How does a small helical protein cover a surface where oily, aromatic side chains lie among charged ones? Burying nonpolar surface pays, but stripping water from a charge is costly unless a partner takes its place. That is the problem posed by this site on the transcriptional regulator MraZ from Leuconostoc citreum.

The target sequence is: MFMGEYSHTLDVKGRLIIPAKFRNQLGEKFIVTRWMEHALRAMPMPVWEKLEQQLNQLPLGKKEARQFKRFVMAGAMEAEIDKQGRIIIPSNLKTYAGLAKNVIVTGSGDSFEIWSDENWQSYTAETAENFDDIAEGLVDFDF

The starting binder, a minibinder of 75 residues, is: SMLEMLQAALDPDDPRVRRFRELMDLIEKVPPGIAKKQFRQGLADFMMEYVAGEYENLEERIQRLRRAVERRLAQ

Predicted starting complex, target first:
Amino acid sequence: MFMGEYSHTLDVKGRLIIPAKFRNQLGEKFIVTRWMEHALRAMPMPVWEKLEQQLNQLPLGKKEARQFKRFVMAGAMEAEIDKQGRIIIPSNLKTYAGLAKNVIVTGSGDSFEIWSDENWQSYTAETAENFDDIAEGLVDFDF
Amino acid sequence: SMLEMLQAALDPDDPRVRRFRELMDLIEKVPPGIAKKQFRQGLADFMMEYVAGEYENLEERIQRLRRAVERRLAQ
Repeated sequence: MFMGEYSHTLDVKGRLIIPAKFRNQLGEKFIVTRWMEHALRAMPMPVWEKLEQQLNQLPLGKKEARQFKRFVMAGAMEAEIDKQGRIIIPSNLKTYAGLAKNVIVTGSGDSFEIWSDENWQSYTAETAENFDDIAEGLVDFDF
Repeated sequence: SMLEMLQAALDPDDPRVRRFRELMDLIEKVPPGIAKKQFRQGLADFMMEYVAGEYENLEERIQRLRRAVERRLAQ
């Protein structure tokens, strides 16, 4: 279970610290790919394998289904955490998510997300104004 | 967007897919922000579950999302 918000920096080689609390849950290898709202999603292998299975069940005779699967699959990278607790984020993923020096890592239940600080600050500014409505929507949503 | 790409991949003549389109159109009326993001993620999850045949209580869960969206729009 990935929970919490962490502020980290991306170094000049594209390395990003993974929160210590998340490292134990990732296993030896995990997958990072493009995700909604110009964020990246990092998934333990079991979570990725389920998503991959779902992508394979799209009606691949349709070009739109192939385009969606390609969008997710082509962005996917296998990651390993180094001895300093870091991963390397390749340039195509940095560009997609608009990652600069300041990065937010946030838990999302079975996975976690990687955001540019700019995009995350825009997101949380609205949260501060609409917290009660968002919390109520989440309860209805999760059921 | 990923949501539009996923919607375009589905059969437009399926009544369940038409309900996804209707809900997407409602969600697009929500102002930008965290609520809209979460509504869009939830709809994408429903579409993926529908495709995978892993759907239980889909109608009830769609109606819950719809009510949440409508509540947000009433503000």

Every structure and every verdict on binding here comes from computation, with no experiment behind it. Each mutant carries one or more swaps in the binder and is compared with the template, the best design so far.

What happens if we change leucine 10 to lysine, isoleucine 34 to arginine and arginine 40 to methionine? This mutant is predicted to bind far more weakly. In the template, loop residue Leu10 makes a backbone hydrogen bond to target Lys62. On helix 3, Ile34 rests against target Tyr123, Thr127 and Ile134, and Arg40 forms a salt bridge with target Glu37. Methionine cannot keep that bridge, but the mutant has no reliable pose, and no single swap can be blamed.

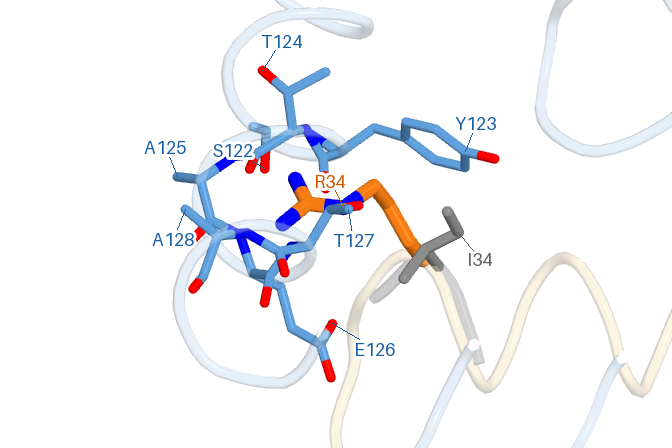
Isoleucine 34 to arginine, laid onto the template's pose near target Tyr123 and Thr127, with the old side chain gray, the new one orange and target residues blue. Dashes in these pictures mark polar contacts in a single prediction; a bond that most other predictions lack is treated as absent in the text.

How about leucine 3 to phenylalanine, isoleucine 34 to proline and arginine 64 to lysine? The modelled interaction gets weaker, and the binder's placement becomes uncertain. Leu3 and Arg64 only graze target Met36 and Phe143, respectively, so Ile34 has the most packing to lose. Proline also constrains the backbone, which makes it a plausible but unproven cause.

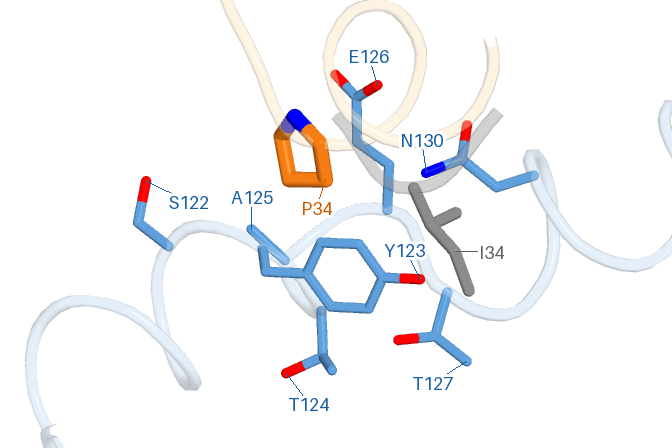
Isoleucine 34 to proline, with target Tyr123, Thr124 and Thr127.

What follows from three loop swaps, leucine 10 to lysine, aspartate 11 to alanine and proline 32 to isoleucine? The predicted effect is strongly negative. Leu10 and Asp11 lie by target Lys62, while Pro32 brushes target Glu126. Adding a positive charge and removing a negative one beside a lysine may cause repulsion, though there is no dependable pose to check.

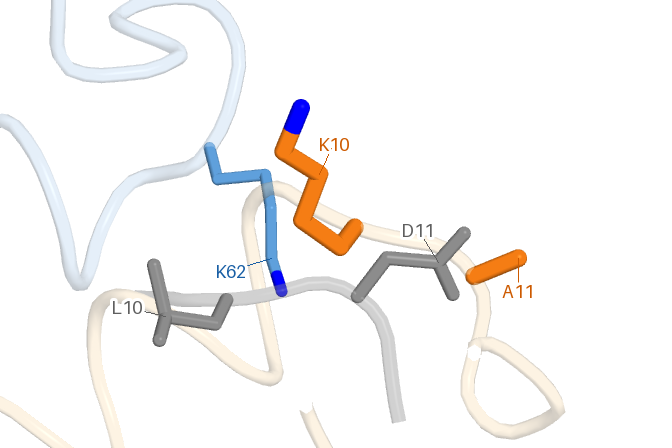
Leucine 10 to lysine and aspartate 11 to alanine, laid onto the template's pose beside target Lys62.

Suppose we change lysine 29 to glutamate, arginine 40 to glutamate and glutamine 75 to arginine? The set is computed to be unfavorable, and the new contacts cannot be trusted. Lys29 on helix 2 has no lasting partner, but terminal Gln75 hydrogen bonds to target Asp133. Reversing the charge of Arg40 would also set an acid against target Glu37, which may contribute.

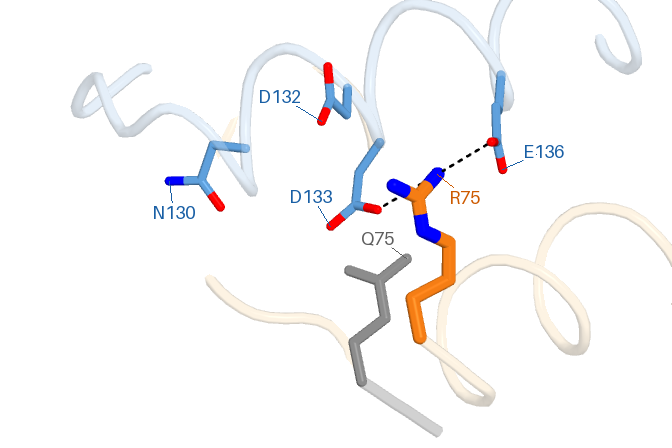
Glutamine 75 to arginine, with target Asp132, Asp133 and Glu136.

How does the binder take alanine 9 to leucine, arginine 64 to glutamate and alanine 68 to glycine? It is predicted to bind more weakly, with no settled pose. Ala9 on helix 1 fits against target Glu64 and Ala65, whereas the other two positions, on helix 4, hardly reach the target. Crowding by leucine and loosening of the helix by glycine are both possible.

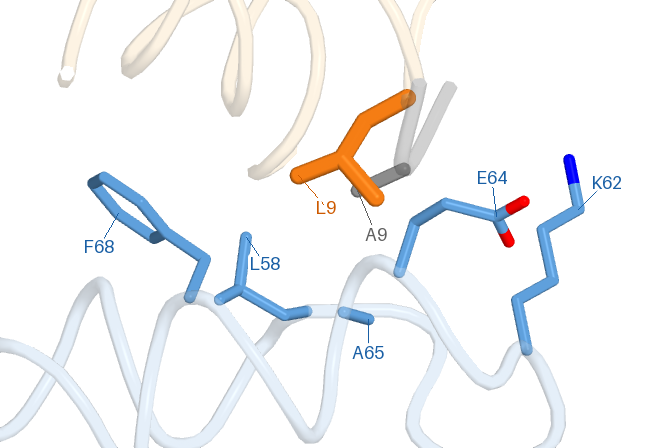
Alanine 9 to leucine, with target Glu64, Ala65 and Phe68.

What do aspartate 11 to asparagine, proline 12 to leucine and alanine 68 to leucine do together? Predicted binding stays about the same, so the template stands. Leu68 reaches target Phe141, Asn11 skims target Lys62 as the aspartate does, and Leu12 finds no steady partner. Elsewhere, Ala9 and Gln41 lose their packing on target Glu64 and Trp35, perhaps offsetting the gain.

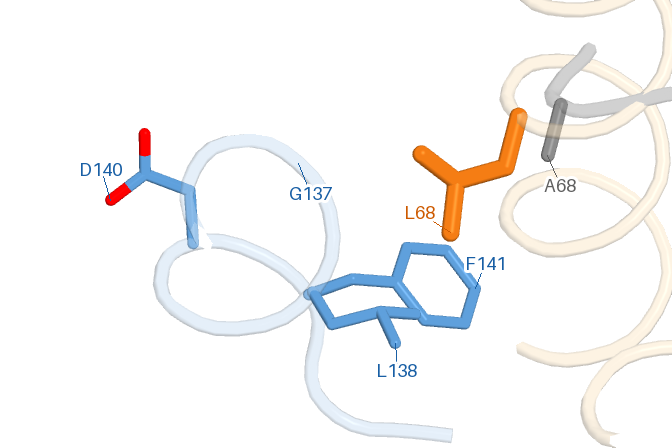
Alanine 68 to leucine, with target Leu138, Asp140 and Phe141.

What about glycine 42 to arginine, alone on helix 3? The predicted effect is neutral, and the swap is not kept. Glycine makes no steady contact, while arginine lies against target Phe143. Binder Lys37 and Ala68 also gain contacts, and Ile34 loses target Ile134. A new contact need not mean a better interface.

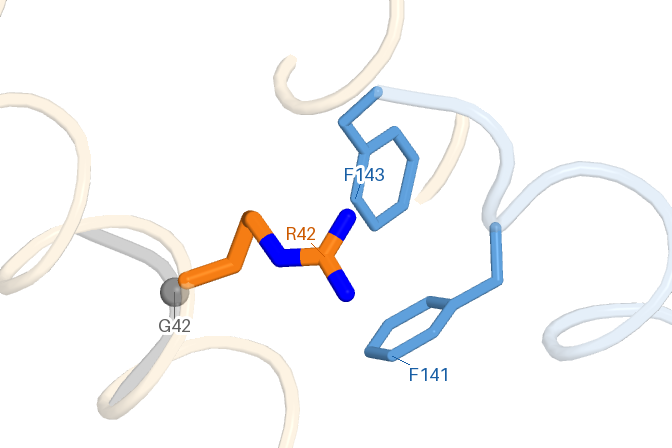
Glycine 42 to arginine, with target Phe141 and Phe143.

And if we combine glycine 42 to proline, methionine 48 to isoleucine and arginine 64 to leucine? The modelled interaction weakens, leaving no convincing pose. Proline within helix 3 would remove a backbone hydrogen bond, and branched isoleucine may fit target Gln54 and Leu55 less well than flexible Met48 does. Arg64 has only a glancing contact to lose, but these effects cannot be separated.

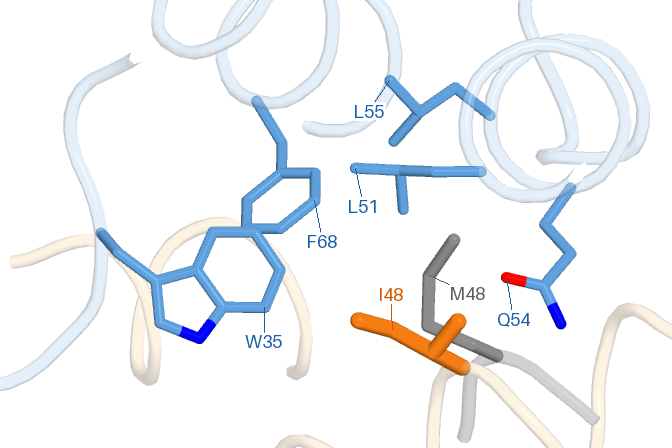
Methionine 48 to isoleucine, with target Leu51, Gln54 and Leu55.

Where do methionine 2 to leucine, alanine 9 to tryptophan and arginine 64 to isoleucine take us? They are computed to be highly unfavorable. The template's Met2, on helix 1, nestles among target Trp35, Met36, Phe68 and Phe71. Leucine may fill that space poorly, or tryptophan may be too large for the place of Ala9; without a credible pose, both remain guesses.

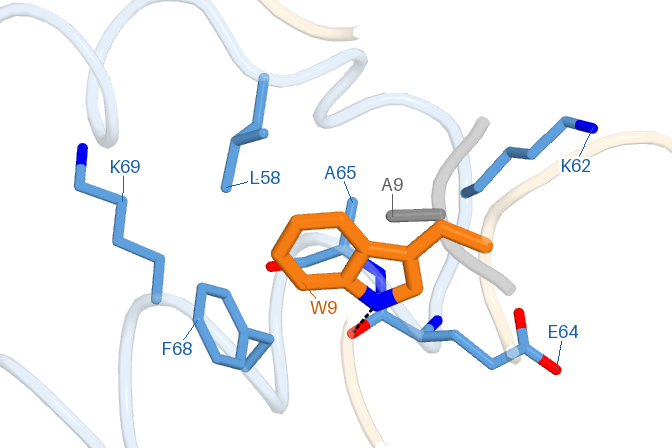
Alanine 9 to tryptophan, with target Leu58, Glu64, Ala65 and Phe68.

What does isoleucine 34 to glutamate do by itself? The predicted effect is negative, and here one swap is responsible. The mutant cannot be placed reliably, but it trades a side chain that packs on target Tyr123, Thr127 and Ile134 for a carboxylate. With target Glu126 nearby, negative charge is probably a poor match.

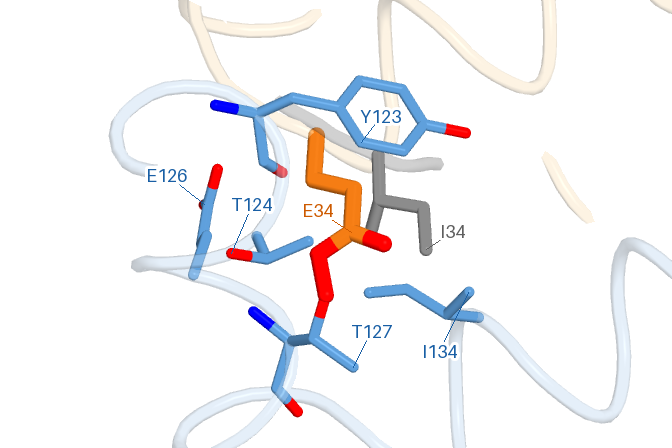
Isoleucine 34 to glutamate, with target Tyr123, Glu126, Thr127 and Ile134.

What would you expect from leucine 6 to alanine? This mutant is predicted to bind much more weakly, and its pose is uncertain. Leu6 on helix 1 leans on target Phe68, alongside binder Met2 and Met5. Shortening it presumably leaves too little nonpolar cover for that ring in this template.

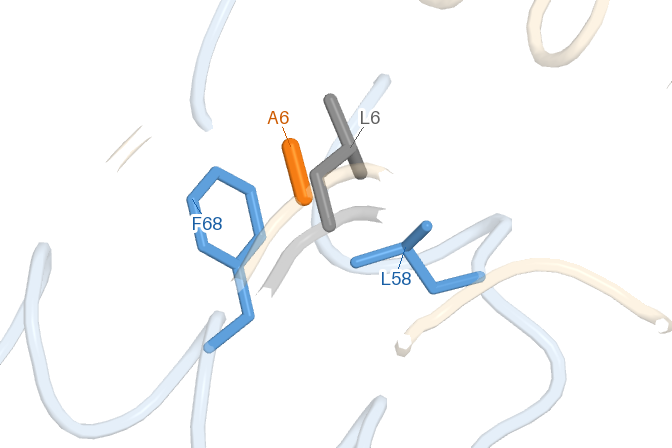
Leucine 6 to alanine, with target Leu58 and Phe68.

What if leucine 6 to alanine comes with glycine 42 to arginine and alanine 44 to phenylalanine? The mutant is predicted to bind far more tightly, and all three swaps pass into a new template. Ala44 on helix 3 scarcely reaches target Met36, but Phe44 packs against target Trp35, Met36, Leu51 and Phe68. Ala6 still touches target Phe68, and Arg42 lies on target Phe141 and Phe143, hydrogen bonding to the backbone of the former. Binder Leu3, Arg40 and Met48 gain contacts too.

Alone, the swap at position 6 is computed to be very unfavorable and the one at 42 neutral. That points to Phe44, whose ring may supply the cover that Leu6 gives up. It is never tried alone, however, so the gain belongs to the combination.

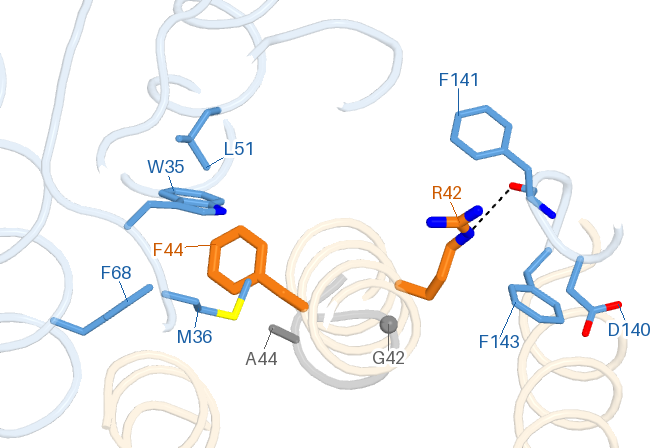
Alanine 44 to phenylalanine and glycine 42 to arginine, with target Trp35, Met36, Leu51, Phe68, Phe141 and Phe143.

How does this template respond to isoleucine 34 to arginine? The modelled interaction is essentially unchanged, and isoleucine stays. Here Ile34 packs on target Trp120 and Thr124; arginine lies along target Thr124 and Phe131 and forms salt bridges with target Glu5 and Glu126. Binder Arg71 loses its bridge to target Asp140. The new charge pairs seem to repay what is lost, consistent with an acidic neighborhood that disfavors glutamate.

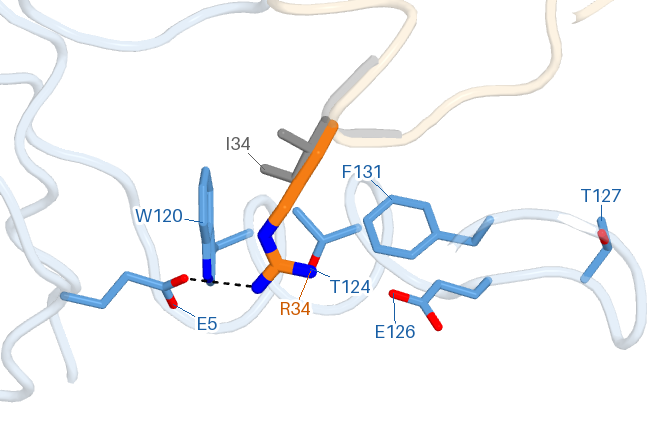
Isoleucine 34 to arginine, with target Glu5, Thr124, Glu126 and Phe131.

What comes of glutamate 54 to histidine? The swap is computed to be neutral and is left behind. In this template, loop residue Glu54 only brushes target Lys50 and Gln54, and histidine holds no steady contact. Binder Gln41 and Met48 shed some packing, apparently at little cost.

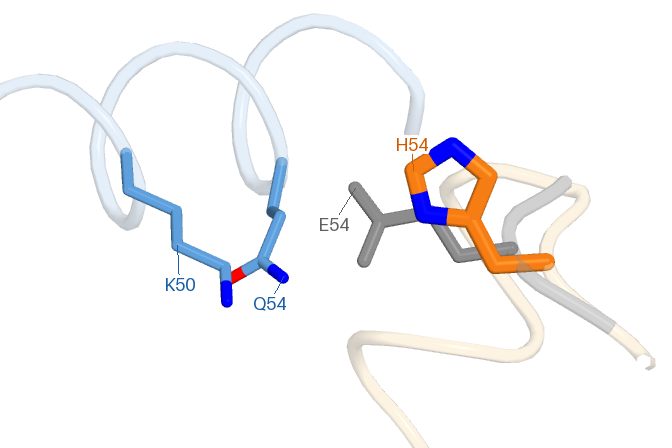
Glutamate 54 to histidine, with target Lys50 and Gln54.

How about phenylalanine 46 to isoleucine? Predicted binding hardly moves, and the template is retained. Phe46 on helix 3 rests against target Phe143, a contact that isoleucine gives up. This particular pairing of rings appears to contribute little.

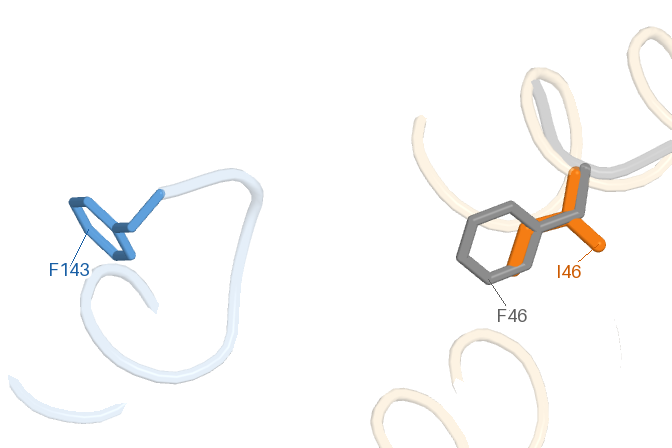
Phenylalanine 46 to isoleucine, with target Phe143.

What happens with methionine 2 to phenylalanine? The modelled interaction gets stronger, and this mutant becomes the template. Phe2 keeps the methionine's contacts with target Trp35, Met36, Phe68 and Phe71, and also reaches target Val72. Elsewhere, binder Ala9 and Lys37 gain contacts while Leu3, Gln41 and Met48 lose some. The swap stands alone and so earns the credit, probably because a larger, rigid ring fills this aromatic pocket more completely.

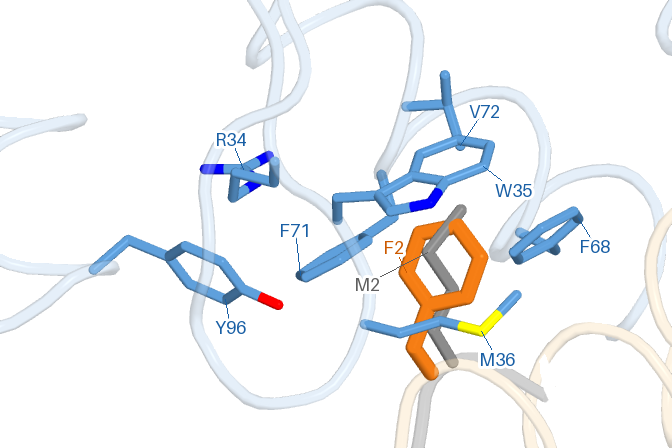
Methionine 2 to phenylalanine, with target Trp35, Met36, Phe68, Phe71 and Val72.

And alanine 35 to isoleucine? The predicted effect is neutral, so alanine remains. On helix 3, Ala35 just grazes target Ile134, whereas isoleucine packs against both that residue and target Asp133. Binder Leu3 also regains target Met36. The contacts do not explain why this brings no benefit.

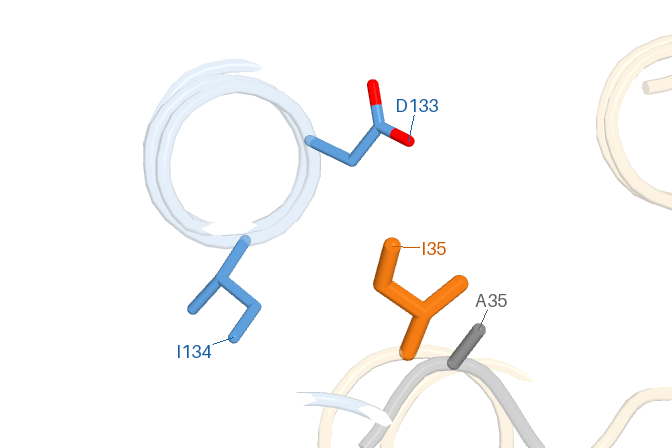
Alanine 35 to isoleucine, with target Asp133 and Ile134.

What should glutamate 59 to aspartate do? The mutant is predicted to bind about as tightly as the template, which stays. Neither side chain at this helix 4 position has a lasting target contact, and the charge is conserved. Binder Ala9 slips off target Phe68 without evident consequence.

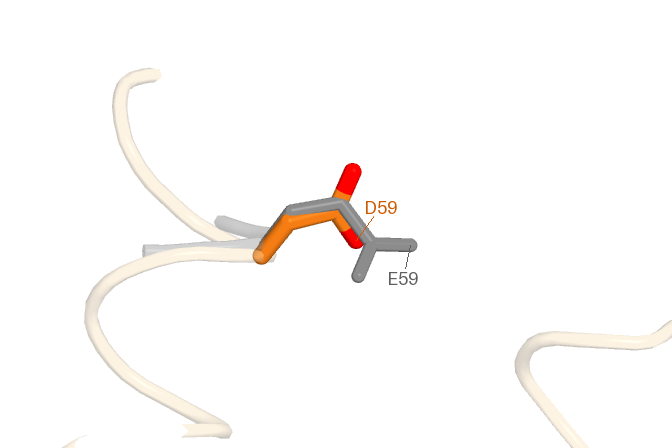
Glutamate 59 to aspartate, with no target residue close enough to be drawn.

What is the effect of lysine 37 to leucine? The modelled interaction holds level, and the swap is not adopted. Lys37 on helix 3 forms a salt bridge with target Glu113, packs on target Trp115, Trp120 and Tyr123, and makes a backbone hydrogen bond to that tyrosine. Leucine keeps only the packing on Trp115 and Tyr123, suggesting that the lysine's hydrocarbon stem matters more than its charge.

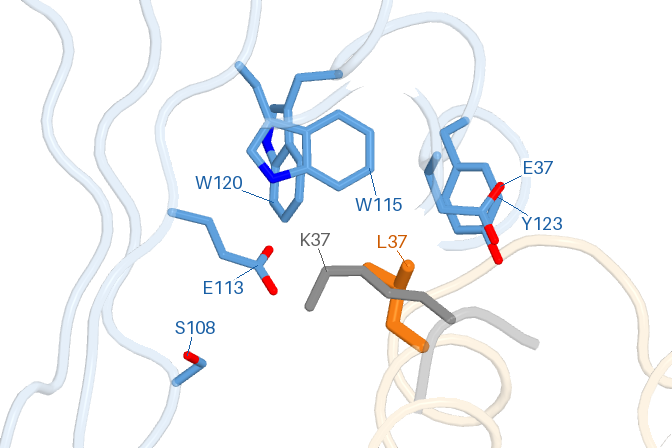
Lysine 37 to leucine, with target Glu113, Trp115, Trp120 and Tyr123.

The best design overall carries methionine 2 to phenylalanine, leucine 6 to alanine, glycine 42 to arginine and alanine 44 to phenylalanine. It is predicted to bind far more tightly than the starting binder, with a confidently modelled interface.

Its sequence is: SFLEMAQAALDPDDPRVRRFRELMDLIEKVPPGIAKKQFRQRLFDFMMEYVAGEYENLEERIQRLRRAVERRLAQ

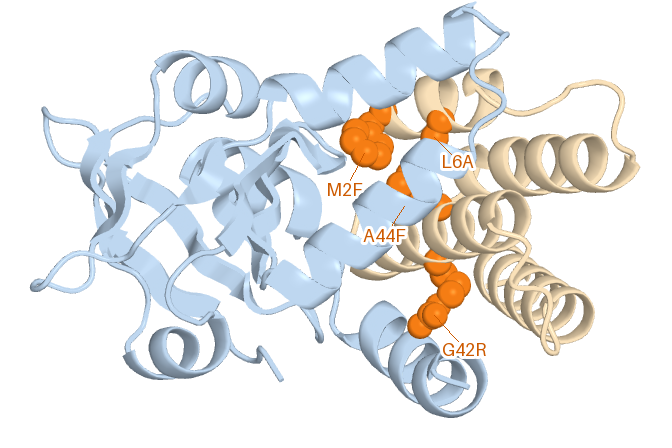
The whole final complex, with the target pale blue, the binder pale orange and the side chains that differ from the start as orange spheres.

So what does this target want from a binder? Above all, the predictions favor filling the nonpolar patch around target Trp35, Met36 and Phe68, with phenylalanines at binder positions 2 and 44 approaching from different helices. Binder Met5, Ala6 and Ala9 complete the cover of Phe68, and backbone hydrogen bonds from positions 8 and 10 hold target Lys62. Along helix 3, the favored design has Arg40 paired with target Glu37 and Gln41 hydrogen bonded to target Trp35. Position 34 accepts isoleucine or arginine, and position 37 accepts lysine or leucine against the target's rings. The role of binder Arg42 is less sure, since its contacts do not persist in the final model.

The predictions disfavor glutamate at position 34, and trimming Leu6 with nothing to compensate. Mutants with proline in helix 3, lysine at 10, a bulky residue at 9 or a replacement for Arg40 also fare poorly, though always in company with other swaps. Contacts added or removed around target Ile134, Phe141 and Phe143 often leave predicted binding unchanged, while both predicted gains come with an aromatic ring placed against target Trp35, Met36 and Phe68.